The target is an HPF/RaiA family ribosome-associated protein from an Acidobacteriota bacterium.

Target sequence: MAKVTFTVNELHASDPGLAQELETEISSAAERSDPRRSLDCRILVDHDLEGRPARVRVQFERPGWVKSFGVSLNQPLSDVRQAAEGVLGSR

Starting antibody Fv, with heavy (HC) and light (LC) chains each numbered sequentially: VH: EVQLVESGGGLVQPGGSLRLSCAASGFTFSIYQMNWVRQAPGKGLEWVANIYSSRSSTYYVDSVRGRFTISRDNAKNSLYLQMNSLRAEDTAVYYCARLSRKYDGTVQLFLDYWGQGTLVTVSS VL: DIQMTQSPSTLSASVGDRVTITCRASQSVGSWLAWYQQKPRKAPKLLIYKASTLQSGVPSRFSGSGSGTEFTLTISSLQPDDFATYYCQQLLDPPYTFGGGTKVEIK

Predicted starting complex, target first:
């Protein structure tokens, strides 16, 4: 089964509801895209020059393979699922 | 101790409206996804709706889409279900249920706490 | 939508029997499946999540197995407290559908 391990999720300290909601959408996308392989995921928060959260980067890792995509803080979570599916479906 | 207490059930005519409430206590309501699940008399469980904690994202079973609205007030620790255009097949006990946040670096979804339920009867 | 089909709908058994309940998904749900127990006039209670992980406080005679489209709940030696109705639920995609239920009755 696809197992996504979130090795880093920087949102848990500042927005724990969103942190779980992103993990949920990403884990569902992984099951739909590549159910046979486990992967690690980092959810990283980029800050603007004033130190405010500006965007989120989602980074997937497996041996020999790293892919990532960006998420706007105002982006609908359905768009996040679609972006994750697109990244995980490409080679 | 986690508690979920539903209220607002009752008898209503077809085409009528009813608003259910669920009062939450014993946990940080604002970070949990919340669900409504219903059970018609003598029948099985039917998932009705889910609401995310932070973005007003909502999901519904097709039979209620456009008629029911799930909402929440995090300041009041309350979950709501507005039910419009009620039909006889909406007759059920309605449960408020909390989606788990059990976490070990992977997502662990299940409905870990349930209220006692509130009965909605739609009958002429 | 993902449909969940549960069998049997009713099962008669005696204390000490091994009981097996089956849940099938219309498409793969991976391991995103939970099992619940419900007694009359009470809310459901979680038994198993992630297809096979026992919730804290659930007796070890309960076990879950399966992945993808086929799942089983097994009670290795039925006890008087286990006469109840059991439901599976998929949690991969909304709507988070339940199976139709299996009522376990005294033979």
């Amino acid at each position: 089964m696809a197992k996504v391990t979130f090795t880093v999720n920087e949102l848990h300290a500042s927005d724990p509801g969103l942190a779980q909601e992103l993990e949920t959408e990403i884990s569902s996308a992984a099951e739909r895209s590549d159910p046979r392989r486990s992967l690690d995921c980092r959810i990283l928060v980029d800050h603007d020059l004033e130190g405010r959260p500006a965007r989120v980067r989602v980074q997937f890792e497996r041996p020999g393979w790293v892919k990532s995509f960006g998420v706007s803080l105002n982006q609908p979570l359905s768009d996040v699922r679609q972006a994750a599916e697109g990244v995980l479906g490409s080679r | 101790e986690v508690q979920l207490v539903e209220s607002g059930g009752g008898l209503v005519q077809p085409g009528g409206s009813l608003r259910l409430s669920c009062a939450a206590s014993g946990f940080t309501f604002s970070i949990y996804q919340m669900n409504w699940v219903r059970q018609a008399p003598g029948k099985g469980l039917e998932w009705v709706a889910n609401i995310y904690s932070s973005r007003s994202s909502t999901y519904y079973v097709d039979s209620v889409r456009g008629r029911f609205t799930i909402s929440r007030d995090n300041a009041k620790n309350s979950l709501y279900l507005q039910m419009n255009s009620l039909r006889a097949e909406d007759t059920a006990v309605y449960y408020c249920a909390r989606l788990s946040r059990k976490y070990d670096g992977t997502v662990q979804l299940f409905l870990d706490y349930w209220g006692q339920g509130t009965l909605v009867t739609v009958s002429s | 939508d993902i449909q969940m089909t549960q069998s049997p709908s009713t099962l008669s058994a005696s204390v000490g029997d091994r009981v097996t309940i089956t849940c099938r998904a219309s498409q793969s749900v991976g391991s995103w499946l939970a099992w619940y127990q419900q007694k009359p006039r009470k809310a459901p209670k979680l038994l198993i999540y992630k297809a096979s992980t026992l919730q804290s406080g659930v007796p070890s005679r309960f076990s879950g197995s399966g992945s993808g489209t086929e799942f089983t709940l097994t009670i290795s030696s039925l006890q008087p407290d286990d006469f109840a109705t059991y439901y599976c639920q998929q949690l991969l995609d909304p709507p988070y559908t339940f199976g139709g239920g299996t009522k376990v009755e005294i033979k």

All structures and effects here are computed predictions, not measurements, and real binding may differ.

Problem: How does HC S57E with LC S28G compare with the starting design?

Solution: The pair is expected to enhance affinity and becomes the reference. In CDR-H2, HC S57 only grazes target L77, whereas the longer glutamate packs against it and hydrogen-bonds to its backbone. HC S54 also gains packing on target L18. LC G28, in CDR-L1, gives up a marginal contact with target E31. The glutamate's reach is the likelier benefit, though neither mutation is tested alone.

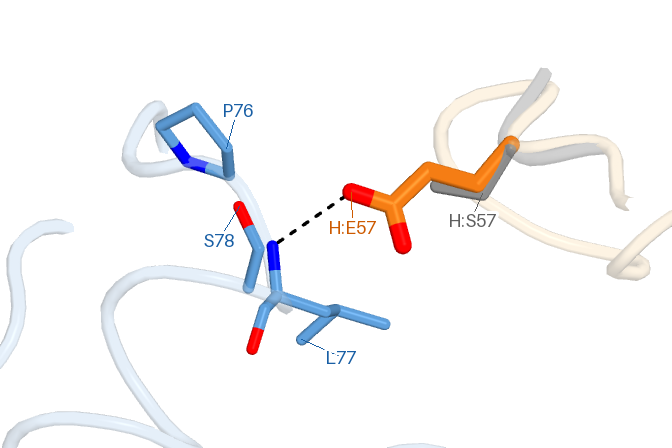
HC S57E near target P76, L77 and S78, with the old side chain gray, the new one orange and target residues blue. The close-ups each come from a single predicted structure, whose polar contacts are dashed; a bond that most other predictions lack is treated as absent in the text.

Problem: What does HC R55F/S100P do?

Solution: It is expected to reduce affinity greatly, and no reliable pose emerges. In the reference, HC R55 packs on target L73 and hydrogen-bonds to its backbone, a bond phenylalanine's ring cannot make. The backbone of HC S100, in CDR-H3, bonds to target Q20, and proline may distort that loop.

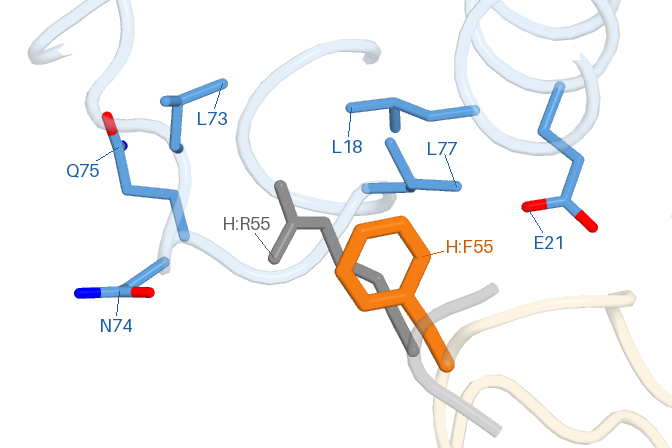
HC R55F near target L18, E21 and L73.

Problem: How does HC S54A fare alongside LC G30T?

Solution: A large reduction in affinity is expected, with the binder's placement uncertain. HC S54 bonds to target E21 through both backbone and side chain, and alanine lacks the hydroxyl. LC G30 bonds to target E31 through its backbone, in an arrangement that branched threonine may not allow.

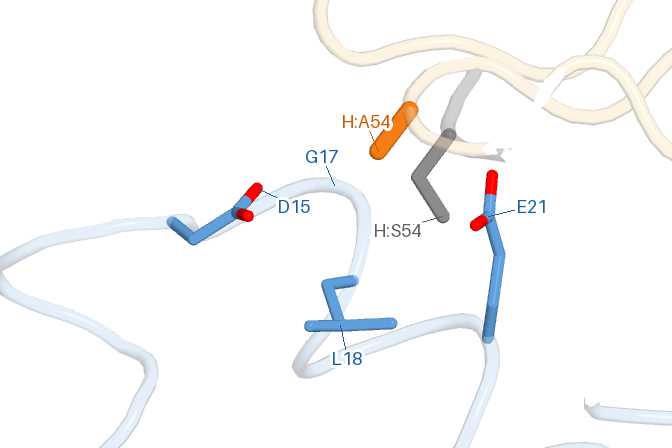
HC S54A near target L18 and E21.

Problem: What follows from HC S54D with LC D93L?

Solution: Expected affinity falls sharply, and the complex cannot be modelled with confidence. Aspartate at HC 54 would put a negative charge beside target E21. Leucine at LC 93, in CDR-L3, cannot keep the salt bridge to target R32 or the hydrogen bond to target S28. Either could be responsible.

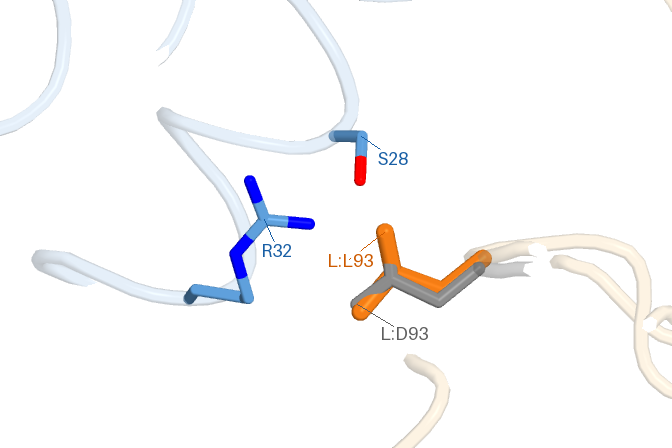
LC D93L near target S28 and R32, with the variant laid onto the reference pose.

Problem: What is the effect of HC Y103H with LC P94L?

Solution: This variant is expected to enhance affinity and takes over as the reference. HC Y103 packs on and hydrogen-bonds to target E23, while histidine makes no lasting contact, and neither does proline or leucine at LC 94. Hydrogen bonds from HC Y59 to target E25 and from LC D93 to target S28 also disappear. The contacts do not explain the gain.

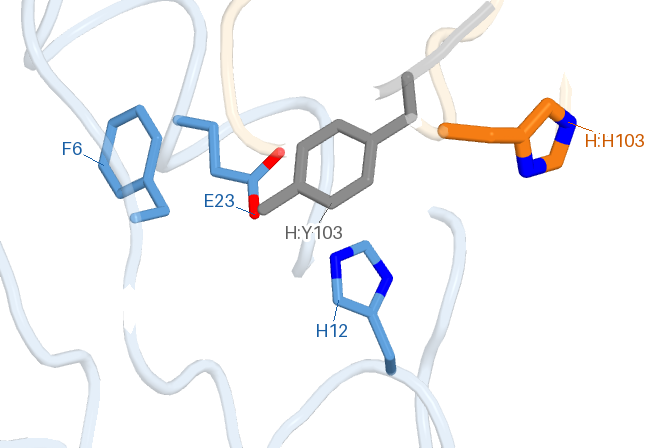
HC Y103H near target F6, H12 and E23.

Problem: What happens with LC G30N/S31M in CDR-L1?

Solution: Affinity is expected to be much reduced. Asparagine bonds to target E31 through its side chain where glycine uses its backbone, and methionine loses serine's packing on target M1. New packing appears elsewhere, on target E25, E31 and R32, but does not compensate. Small residues may suit this loop better.

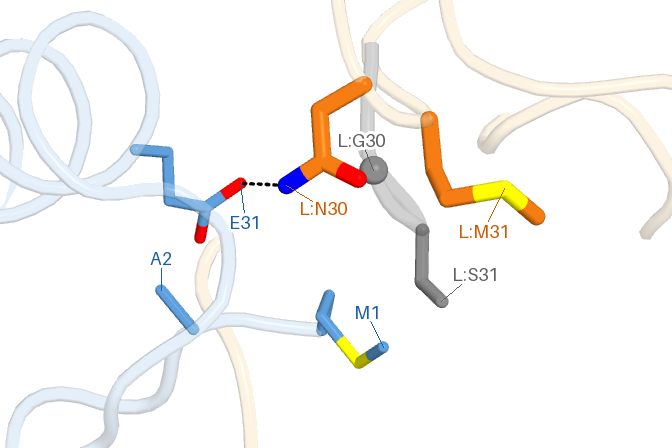
LC G30N/S31M near target M1, A2 and E31.

Problem: How does HC Q33R with LC W32L compare with the reference?

Solution: The combination is expected to reduce affinity. In CDR-H1, arginine replaces glutamine's packing on target E21 with a bond to its backbone and salt bridges to target E21 and E25. Leucine, however, packs on target M1 instead of target S27, where the tryptophan rests. CDR-H3 loses hydrogen bonds to target P16 and Q20, and HC G105 switches its backbone partner from target F6 to V4. This rearrangement may outweigh the favorable charge pairing.

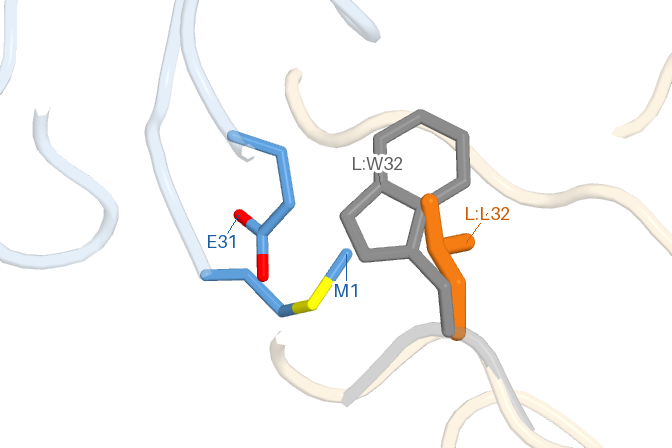
LC W32L near target M1 and E31, with the reference laid onto the variant's pose.

Problem: What comes of HC R101I with LC Y96T?

Solution: The pair is expected to reduce affinity severely and yields no dependable pose. HC R101 packs on target Q20 and bonds to the backbone of target P16, whereas isoleucine is shorter and has no polar tip. LC Y96 only brushes target T24, but its ring may support the neighboring loops.

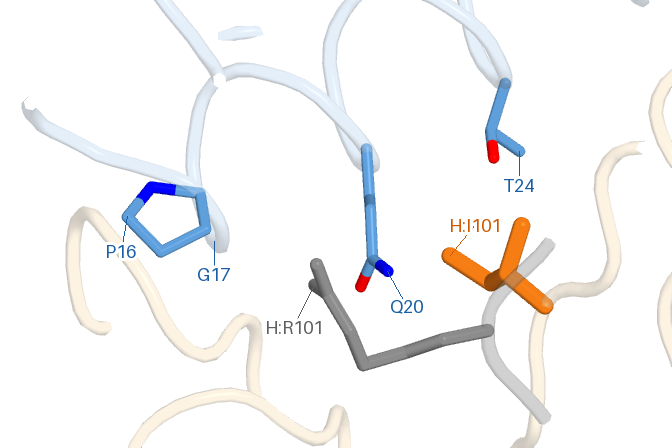
HC R101I near target P16 and Q20.

Problem: What if HC I31F is combined with LC L92Y?

Solution: Expected affinity drops steeply, leaving the binding geometry unresolved. HC I31 has only slight contact with target P16 and G17. LC L92 is more engaged, packing on target S28 and E31 and bonding to the former through its backbone. A rigid ring may fit poorly against this helix.

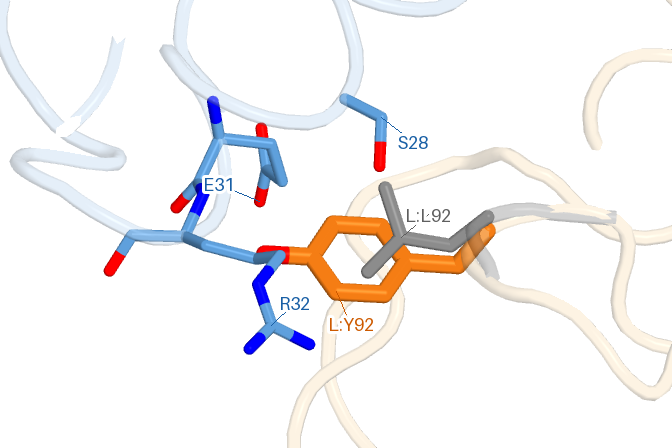
LC L92Y near target S28, E31 and R32, with the variant laid onto the reference pose.

Problem: How does LC S31K/L92F perform?

Solution: It is expected to reduce affinity substantially. Lysine retains serine's packing on target M1. Phenylalanine packs on target E31 and R32 but loses leucine's packing and backbone bond at target S28, which suggests that the ring displaces CDR-L3.

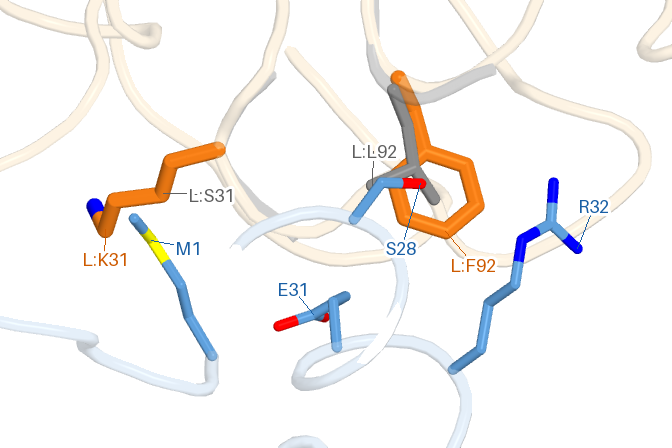
LC S31K/L92F near target M1, S28, E31 and R32.

Problem: What about LC L92F paired with HC Y52D?

Solution: Here a large loss of affinity is expected, with no trustworthy pose. HC Y52 packs on target E21 and L77 and hydrogen-bonds to target E25. Aspartate removes that ring and brings a negative charge toward two glutamates, probably adding to any cost of replacing LC L92.

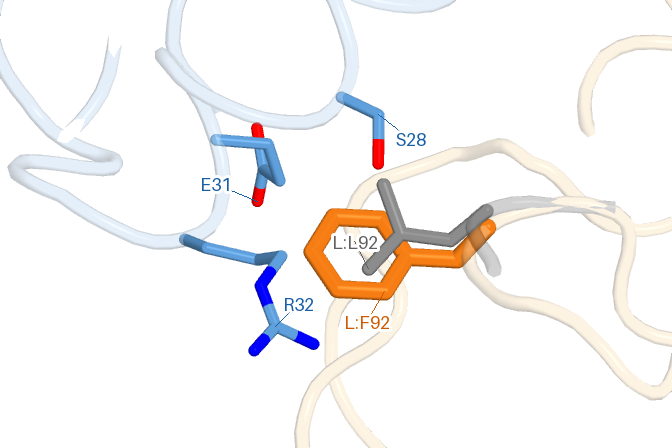
LC L92F near target S28, E31 and R32, with the variant laid onto the reference pose.

Problem: What does HC Q33Y/G105V change?

Solution: Affinity is expected to suffer greatly, and the model settles on no clear complex. Tyrosine may crowd the spot where HC Q33 packs on target E21. HC G105 pairs backbone to backbone with target F6 on a strand, and valine could hinder such a close approach.

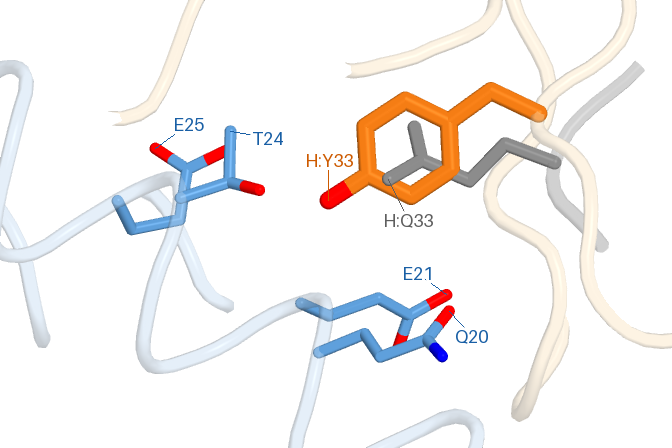
HC Q33Y near target Q20, E21, T24 and E25.

Problem: What results from HC G105V with LC L92Y?

Solution: This pairing is also expected to reduce affinity greatly, again without a credible pose. It enlarges two residues whose backbones bond to the target, at target F6 and S28 respectively. Both mutations appear in other unfavorable variants, but never alone, so their shares are unknown.

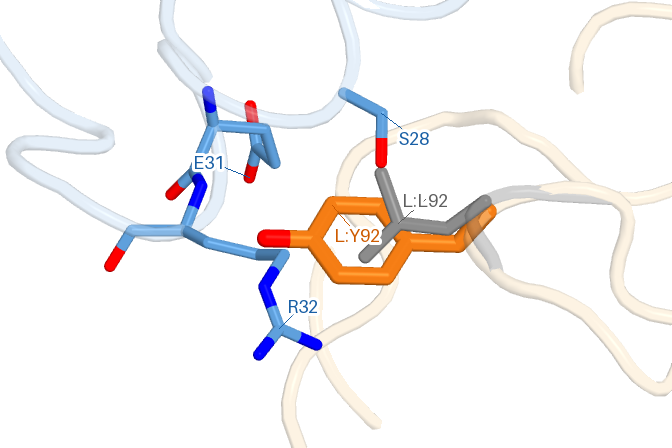
LC L92Y near target S28, E31 and R32, with the variant laid onto the reference pose.

Problem: How does HC S54Y/R55Y affect the design?

Solution: The two tyrosines are expected to reduce affinity. HC Y54 engages more than serine does in this comparison, packing on target L18 and L73 and bonding to target E21 and L73. HC Y55 keeps packing on target L73 and N74, but loses arginine's packing on target L18 and L77 and its bonds to the backbone of target L73 and Q75. The bond between HC G105 and target F6 goes too. These losses apparently exceed the gains.

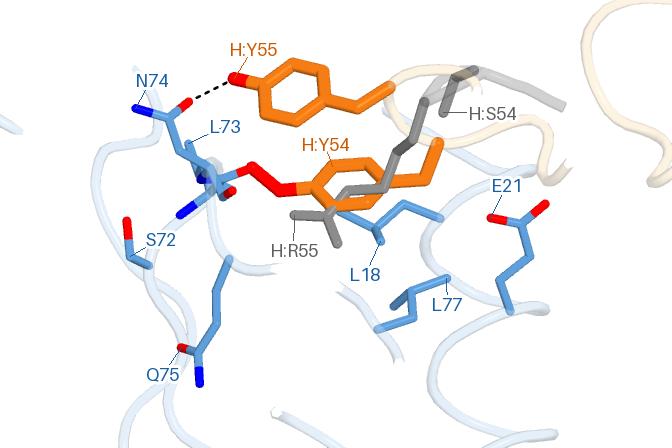
HC S54Y/R55Y near target L18, E21, L73, N74, Q75 and L77.

Problem: What does HC R101Y/H103Y do in CDR-H3?

Solution: It is expected to enhance affinity and becomes the new reference. HC Y101 keeps the packing on target Q20 and trades arginine's bond to target P16 for one to target E23. Unlike the disengaged histidine, the restored HC Y103 packs on target F6 and bonds to the backbone of target V4 and F6. Elsewhere, HC Y52 gains a bond to target R81, and HC E57 one to target S78. The backbone bonds of HC S100 and G105 are lost, as is the salt bridge from LC D93 to target R81. The tyrosines may work together, since position 101 now binds target E23, the original partner of position 103.

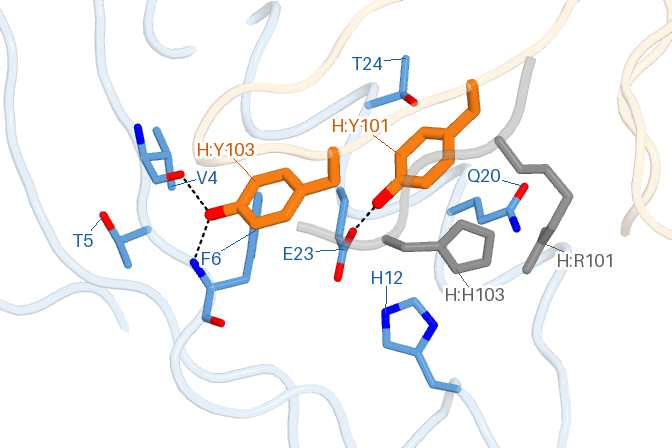
HC R101Y/H103Y near target V4, F6, Q20 and E23.

Problem: What is the outcome of HC L109P with LC D93E?

Solution: Expected affinity is far lower, and the pose becomes unreliable. HC L109 packs on target T24, and proline could both remove that contact and bend CDR-H3. Glutamate keeps the charge of LC D93, but its extra length may upset the packing and salt bridge with target R32.

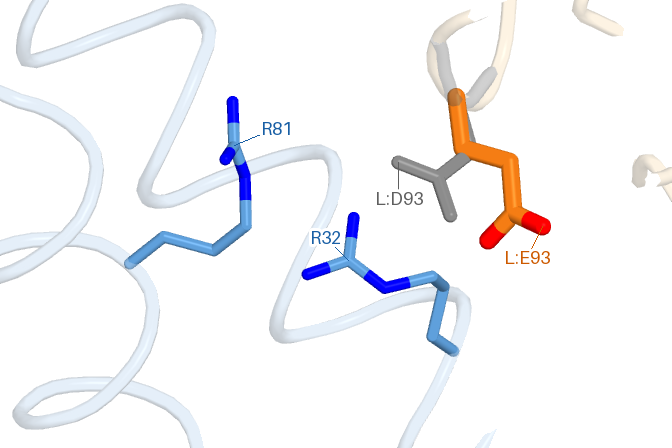
LC D93E near target R32 and R81, with the variant laid onto the reference pose.

The best design carries HC S57E/R101Y and LC S28G/P94L, with HC 103 back at tyrosine. It has a confidently modelled interface and is expected to have much higher affinity than the starting design.

Final sequence: VH: EVQLVESGGGLVQPGGSLRLSCAASGFTFSIYQMNWVRQAPGKGLEWVANIYSSRSETYYVDSVRGRFTISRDNAKNSLYLQMNSLRAEDTAVYYCARLSYKYDGTVQLFLDYWGQGTLVTVSS VL: DIQMTQSPSTLSASVGDRVTITCRASQGVGSWLAWYQQKPRKAPKLLIYKASTLQSGVPSRFSGSGSGTEFTLTISSLQPDDFATYYCQQLLDLPYTFGGGTKVEIK

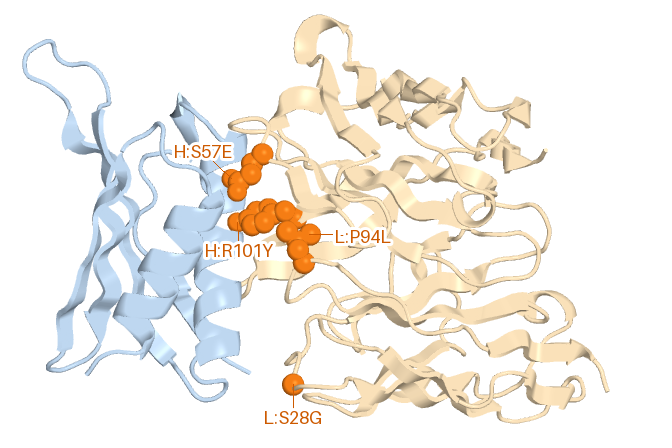
The final complex, with the target pale blue, the binder pale orange and side chains that differ from the start as orange spheres.

The predictions favor a binder that lies along the target helix containing Q20 to R32 and reaches the loop and strand beside it. Target E21 and E25 suit neutral hydrogen-bond donors, supplied by HC Y52, S53 and S54, with HC Q33 packing alongside. Long polar side chains, HC R55 and E57, reach the target backbone from L73 to S78. Tyrosines at HC 101 and 103 engage target Q20, E23, V4 and F6, while aliphatic HC V107 and L109 cover target T24. LC W32 and L92 pack around target S28, and LC D93 pairs with target R32.

The predictions disfavor acidic residues at HC 52 or 54, aromatic rings at HC 55 or LC 92, prolines at HC 100 or 109, larger residues at HC 105 or LC 30 and 31, and leucine or glutamate at LC 93. Every variant carries two mutations, so these preferences remain inferences.